# A nanobody against an SCP2 domain-containing protein

The target is an SCP2 domain-containing protein from Actinomycetes bacterium.

Target sequence: MPAYLSPAWFTEADALLRSSETMSAQSQGVQLVLEQRVGESDSATVWHVRFADGVVSMAAGPADSADVVFVSDTATAEGIRDGSLSAQAAFIAGDLRVEGSINALLEHAEMFAALTDVLGPLR

Starting nanobody, numbered sequentially along the chain: QVQLQESGGGLVQPGGSLRLSCAASGSISSSDFVGWYRQAPGKQREPVAISLFGFLQLYAEPVKGRFTISRDNAQNKVYLQMNSLKPEDTAVYYCWLHNAQRGKTSWGQGTQVTVSS

Co-folded model of the target and the binder:
């Protein structure tokens, strides 16, 4: 298992997404970019997932244009990942933010569920 | 795989209210995705109210302000409170759950909601 958010981790995540028949089927007709930002300004870890009409990919770094952006600091992201912090509490407190075209998440909820399933081997 | 069973549907007059309940056969985590979809005759199934990533509650535009999704994790239940019902809300309503840890999706069998004078 590569370290979370390492270059190897992104390479494996991208390969899983690109090779998934489920991701291909769920992303037909979809053009959507999700971006994650963890940490402060210049030291933030940033990556994005692109859904492009049957092709789904992941890359380190910011997207040229993102439809939805998830933003948190490092302590909040680590706490949510290890279970010591509630994502809901963090969101209410403003420590976890969701920006952009949030209704796209509703429209494609099954696609996002499938995304978490396809990336399961890396959890 | 968690099994889901809906209840609380029925016939109601326009302007009325119903509360749909979804019983899960296993534990529902706060981080699980849960939601309600609906399908009217001759239409594709569509999302109505979805709770994503454990914190984000989203509603389709036609139901905003009228419908509320909620859950009781201690009882392994998901609810949809439907107020100010309109004939356009007539559909079979389906409970949806995605288990975040195991990456598994479950659907209920559906409950009919009919809004008619």
């Amino acid at each position: 298992m590569p370290a979370y958010l390492s270059p190897a981790w992104f390479t494996e995540a991208d390969a899983l997404l690109r090779s998934s028949e489920t991701m291909s089927a769920q992303s037909q007709g979809v053009q959507l970019v999700l971006e994650q930002r963890v940490g402060e300004s210049d030291s933030a870890t940033v990556w994005h997932v692109r859904f492009a009409d049957g092709v789904v990919s992941m890359a380190a770094g910011p997207a040229d244009s993102a439809d939805v952006v998830f933003v948190s600091d490092t302590a909040t992201a680590e706490g949510i990942r290890d279970g010591s912090l509630s994502a809901q509490a963090a969101f209410i407190a403003g420590d976890l933010r969701v920006e952009g075209s949030i209704n796209a998440l509703l429209e494609h909820a099954e696609m996002f569920a499938a995304l978490t399933d396809v990336l399961g081997p890396l959890r | 795989q968690v099994q889901l069973q809906e209840s609380g549907g029925g016939l109601v007059q326009p302007g009325g209210s119903l509360r749909l309940s979804c019983a899960a056969s296993g534990s529902i985590s706060s981080s699980d995705f849960v939601g309600w979809y609906r399908q009217a005759p001759g239409k594709q199934r569509e999302p109505v109210a979805i709770s994503l990533f454990g914190f984000l509650q989203l509603y389709a535009e036609p139901v905003k302000g009228r419908f509320t999704i909620s859950r009781d994790n201690a009882q392994n239940k998901v609810y949809l409170q439907m107020n100010s019902l309109k004939p356009e809300d007539t559909a079979v309503y389906y409970c949806w759950l995605h288990n975040a840890q195991r990456g598994k999706t479950s659907w209920g069998q559906g409950t009919q909601v009919t809004v008619s004078s």

Every structure and binding outcome described here is a computational prediction, not a measurement.

## The CDR loops and the target's nonpolar surface

Q: In the binder's CDR3, W96 rests against target A109, E110 and A113, while A100 has no steady contact. What does W96M+A100T do?

A: This variant is predicted to bind much more weakly than the starting design, with no reliable pose. Methionine may be a poor substitute for tryptophan's broad ring against this helix, though A100T could contribute.

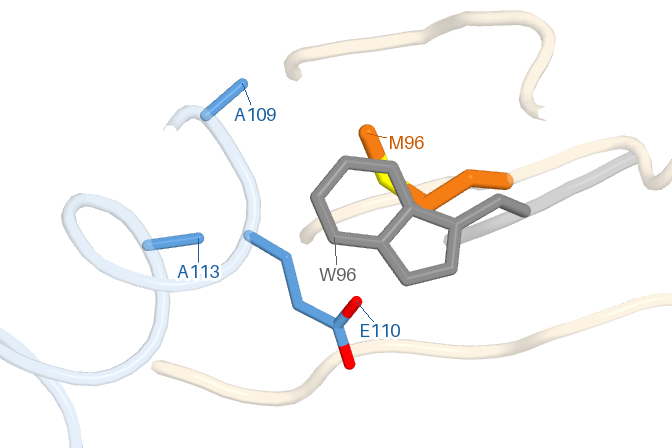
W96M beside target A109, E110 and A113, with the old side chain gray, the new one orange and target residues blue. The close-ups each come from a single predicted structure, whose polar contacts are dashed; the text follows the consensus of the predictions, so the two can differ.

Q: In CDR2, binder I50 touches target L106 and A109, and binder L58 meets target I102, L105 and L106. How does I50T+L58F fare?

A: The modelled interaction gets far weaker, and the binder's placement is uncertain. Threonine adds polarity and phenylalanine adds bulk, either of which could disturb this aliphatic patch.

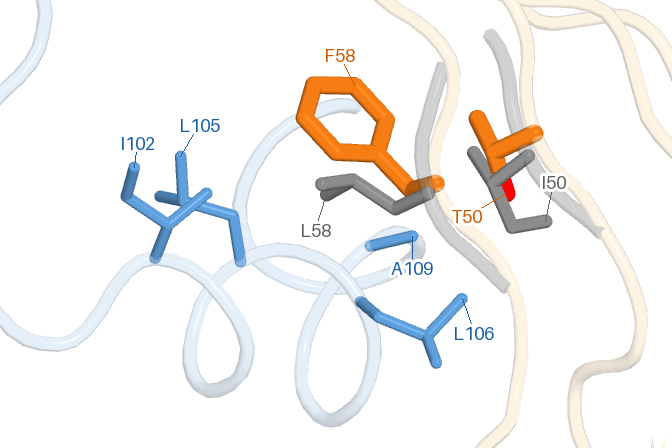
I50T+L58F overlaid on the earlier pose, near target I102, L105, L106 and A109.

Q: Binder F55 lies among target F70, A87, Q88, F91, L96 and V98, and its neighbour L56 shares F91 and V98. What about F55D+L56H?

A: The pair is predicted to be very harmful, leaving no dependable pose. Charged or polar groups are probably costly to bury on such a greasy surface.

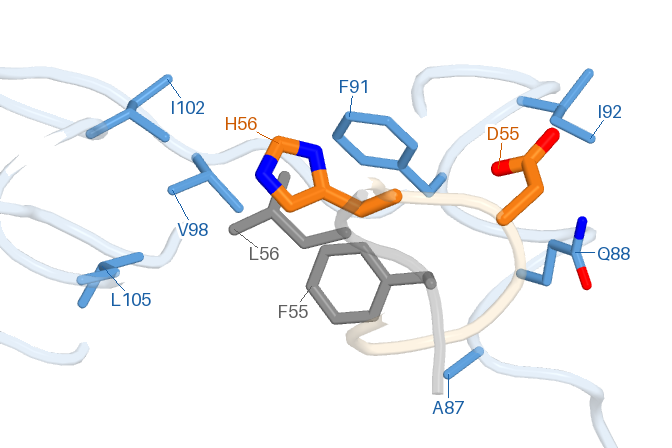
F55D+L56H overlaid on the earlier pose, near target A87, Q88, F91 and V98.

Q: Binder F53 contacts target F70 and L105, while binder G103 grazes target D117. What follows from F53L+G103R?

A: Predicted binding diminishes sharply, and no clear arrangement emerges. Losing aromatic contact with target F70 is a plausible cause, but the arginine's effect cannot be separated from it.

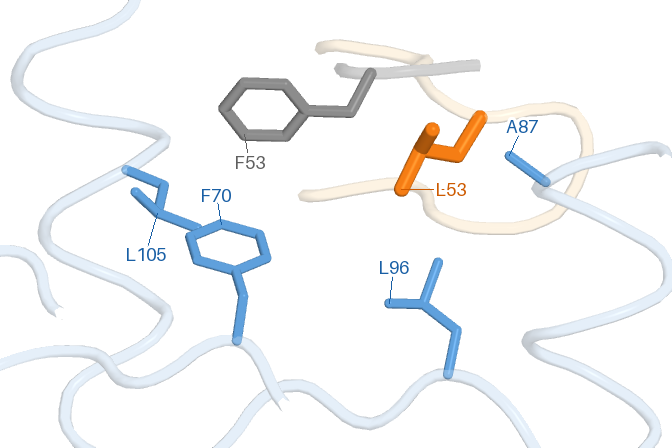
F53L overlaid on the earlier pose, near target F70 and L105.

## CDR3 and the target helix around A113

Q: Binder H98 touches target A113 and hydrogen-bonds to its backbone, while binder I50 meets target L106 and A109. What does I50L+H98M do?

A: It is predicted to bind far more weakly, without a settled pose, so the starting design remains the running best. Methionine lacks histidine's polar ring, and leucine branches differently from isoleucine; either may matter.

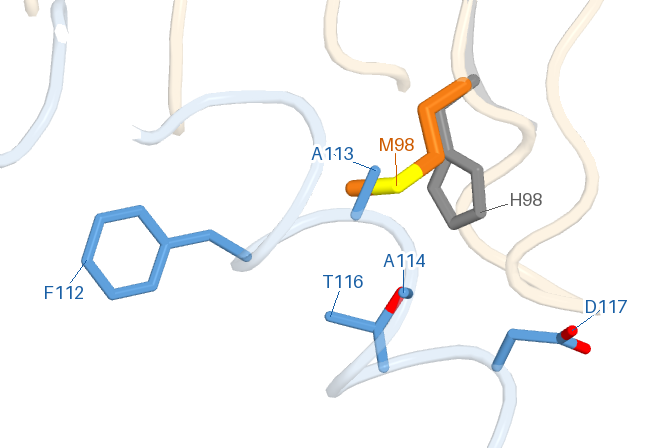
H98M overlaid on the earlier pose, near target A113 and D117.

Q: Binder G103 only brushes target D117, and binder T105 has no regular partner. How does G103K+T105S fare?

A: It is predicted to boost binding and becomes the running best. K103 lies against target D117 and hydrogen-bonds to its backbone, while S105 makes no steady contact. Binder H98 loses its hydrogen bond to target A113 but reaches D117, and binder F53 gains target T116. Lysine's reach and positive charge may suit this acidic spot, although neither mutation is tested alone.

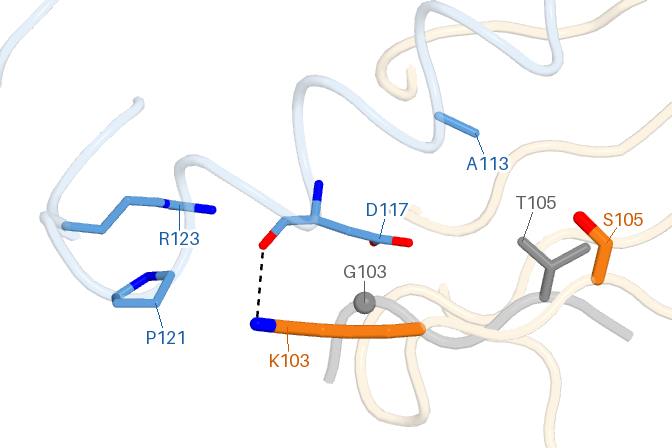
G103K+T105S with target A113, D117, P121 and R123.

Q: Binder Y59 skims target N103 and L106, and binder W96 covers target A109, E110 and A113. What happens with Y59G+W96N?

A: The modelled interaction becomes much weaker than the running best's, with no trustworthy pose. This again suggests a need for the large ring at position 96, though glycine might also loosen CDR2.

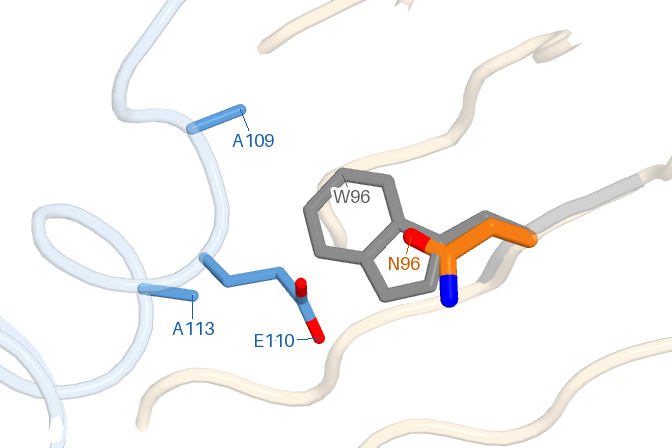
W96N overlaid on the earlier pose, near target A109, E110 and A113.

## CDR1, CDR2 and the target's aromatic residues

Q: Binder F55 occupies the patch around target F70 and F91, and binder K103 hydrogen-bonds to target D117. What about F55H+K103N?

A: These mutations are predicted to diminish binding greatly, and the complex is poorly defined. Histidine may be too polar for the patch, or asparagine too short to replace lysine.

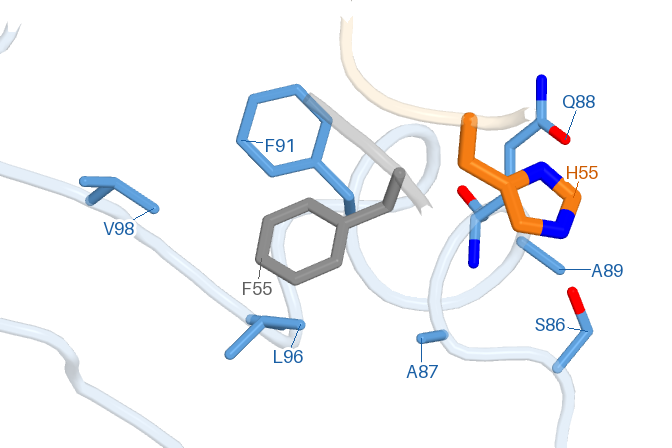
F55H overlaid on the earlier pose, near target A87, Q88, F91 and V98.

Q: Binder F33 leans on target F112 and A113, and binder F53 on target F70, L105, F112 and T116. What does F33L+F53G do?

A: Much weaker binding is predicted, with no convincing placement. Removing both rings probably strips away too much nonpolar contact around target F112.

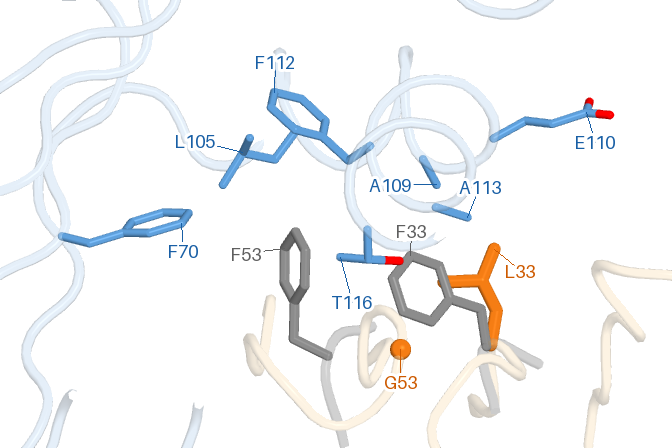
F33L+F53G with target F70, L105, F112, A113 and T116.

Q: Binder L52 touches target L105 and A109, while binder F55 still meets target F70, A87, Q88, F91, L96 and V98. How does L52I+F55G fare?

A: This variant is predicted to bind more tightly and takes over as the running best. I52 only grazes target L105, and G55 just brushes target A87 and Q88. However, binder L56 now reaches target F70, and binder Q57 settles against target Q88, hydrogen-bonding through its own backbone. Glycine may let the loop rearrange without burying a polar side chain, as aspartate or histidine might have to. L52I could also contribute.

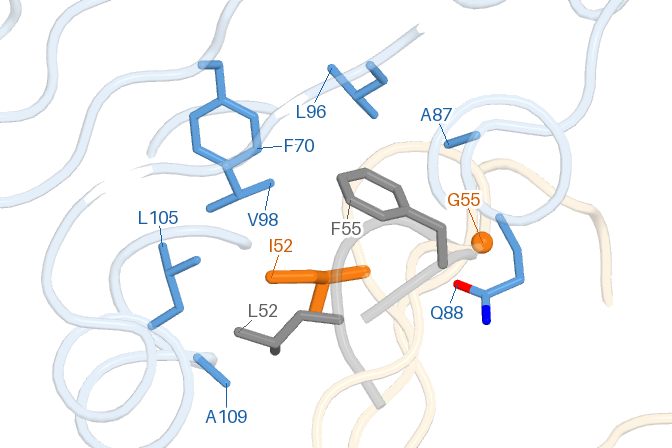
L52I+F55G with target F70, A87, Q88, L105 and A109.

Q: Binder F33 sits against target F112 and A113, and binder L58 against the target helix carrying I102 and L105. What comes of F33V+L58W?

A: The change is predicted to be very harmful, and the pose is unresolved. Valine may leave a gap, or tryptophan may crowd the helix, consistent with the earlier variants carrying F33L and L58F.

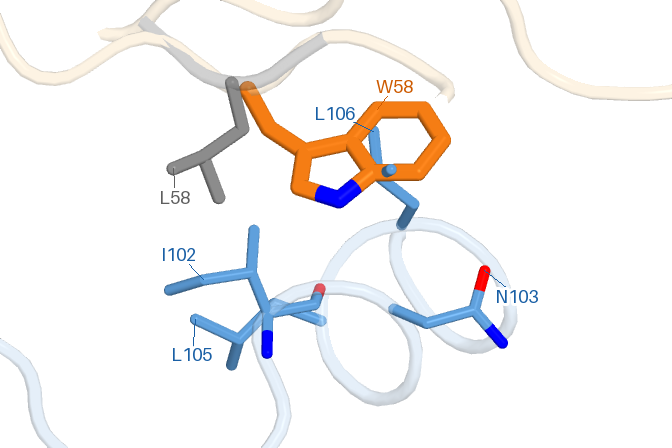
L58W overlaid on the earlier pose, near target I102, L105 and L106.

Q: Binder G54 shares a backbone-to-backbone hydrogen bond with target A87, and binder Q57 bonds to target Q88. What does G54T+Q57E do?

A: The modelled interaction gets far weaker. T54 only skims target Q88 and I92, and E57 has no lasting contact. Binder F53 leaves target F70, F112 and T116 for A87, Q88 and F91. The loop's earlier shape may require glycine at position 54, though the new charge could also displace it.

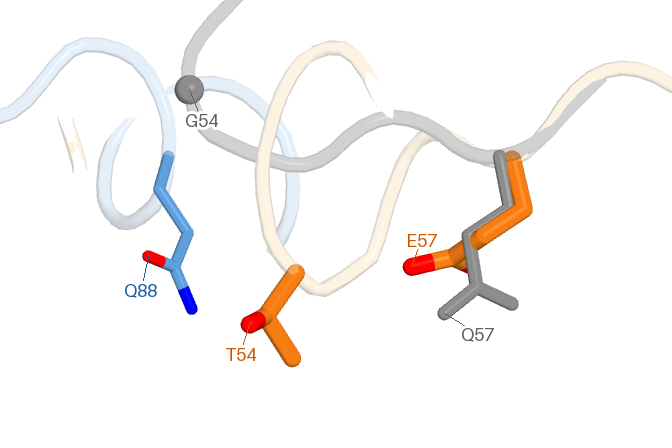
G54T+Q57E near target Q88, with the earlier binder overlaid on the new pose.

## The polar rim and the hydrophobic centre

Q: Binder S31, in CDR1, has no steady target contact. What does S31D do alone?

A: The mutation is predicted to be helpful and joins the running best. D31 lightly touches target R123. Opposite charges may attract here, but so faint a contact does not fully explain the gain.

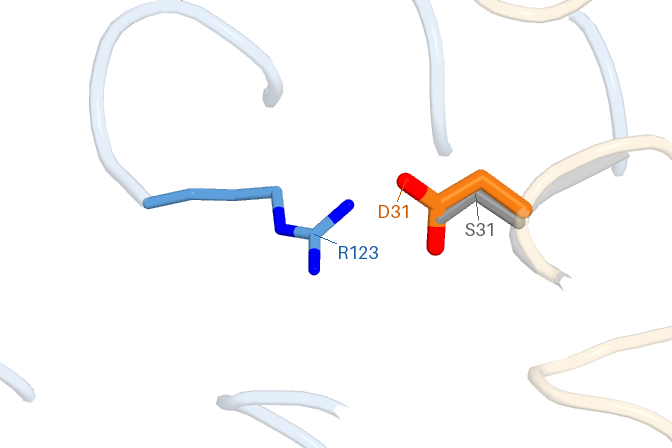
S31D with target R123.

Q: Binder F53 contacts target F70 and F112, and binder L56 contacts target F70 and F91. What about F53L+L56E?

A: The variant is predicted to bind much more weakly and cannot be placed reliably. Losing a ring and putting a charge among the target's phenylalanines are both plausible causes.

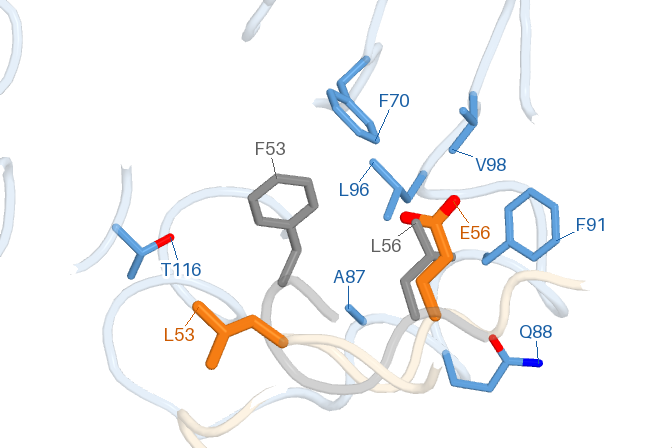
F53L+L56E overlaid on the earlier pose, near target F70, F91 and V98.

Q: Binder I50 rests on target L106 and A109, and binder K103 on target D117. How does I50M+K103Y fare?

A: Predicted binding falls steeply, leaving the contacts uncertain. Position 50 may need isoleucine's particular shape, and tyrosine gives up the positive charge near target D117.

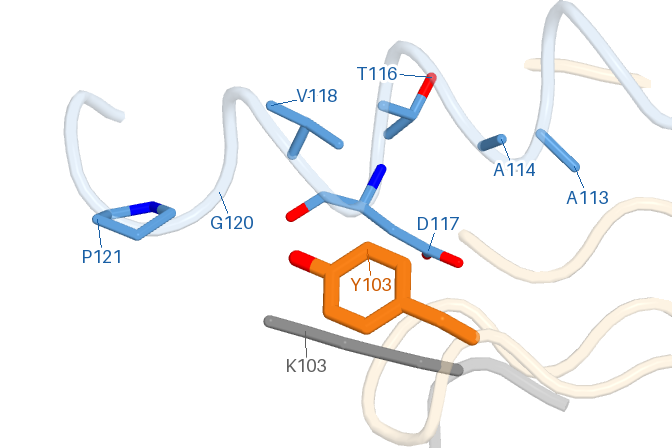
K103Y overlaid on the earlier pose, near target A113, D117 and P121.

Q: Binder D31 brushes target R123, while binder H98 touches target A113 and now hydrogen-bonds to D117. What follows from D31S+H98Y?

A: The pair is predicted to diminish binding greatly, with no well-defined pose. D31S undoes an earlier gain, and tyrosine may be too long to reproduce histidine's hydrogen bond.

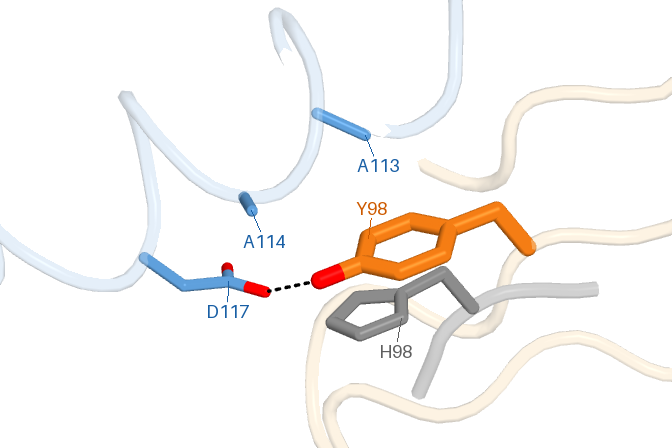
H98Y with target A113, A114 and D117.

## The whole interface

The overall best design carries S31D+L52I+F55G+G103K+T105S. It is predicted to bind far more tightly than the starting design, with a confidently modelled interface.

Final sequence: QVQLQESGGGLVQPGGSLRLSCAASGSISSDDFVGWYRQAPGKQREPVAISIFGGLQLYAEPVKGRFTISRDNAQNKVYLQMNSLKPEDTAVYYCWLHNAQRKKSSWGQGTQVTVSS

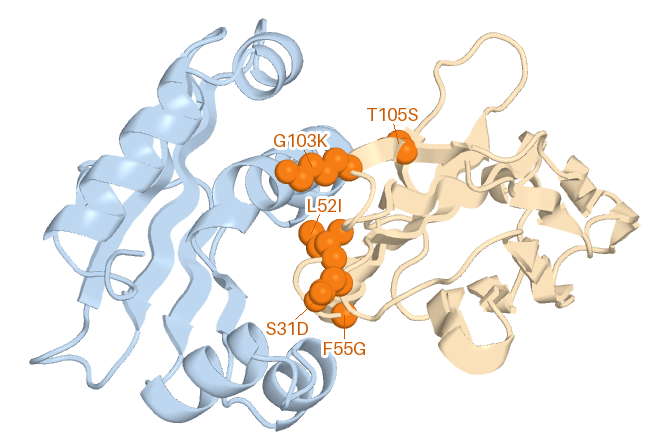
The final complex, with the target pale blue, the binder pale orange and side chains that differ from the start as orange spheres.

The predictions favor a hydrophobic centre with closely matched shapes. Binder F33 and F53 present rings to target F112, with F53 also reaching F70, and binder W96 covers target A109 and E110. Aliphatic binder residues P47, I50 and L58 line the target's I102 to A109 stretch, while binder L56 meets target F70 and F91.

Around that centre, they favor glycines at binder positions 54 and 55, with G54 and Q57 hydrogen-bonding to target A87 and Q88. Polar partners suit the rim: binder H98 and K103 beside target D117, and an acidic binder D31 near target R123.

They disfavor variants that shrink binder F33, F53 or W96, enlarge L58, replace I50 or H98, or put polar side chains at positions 54 to 56. These warnings all come from paired mutations, so each position's share remains an inference.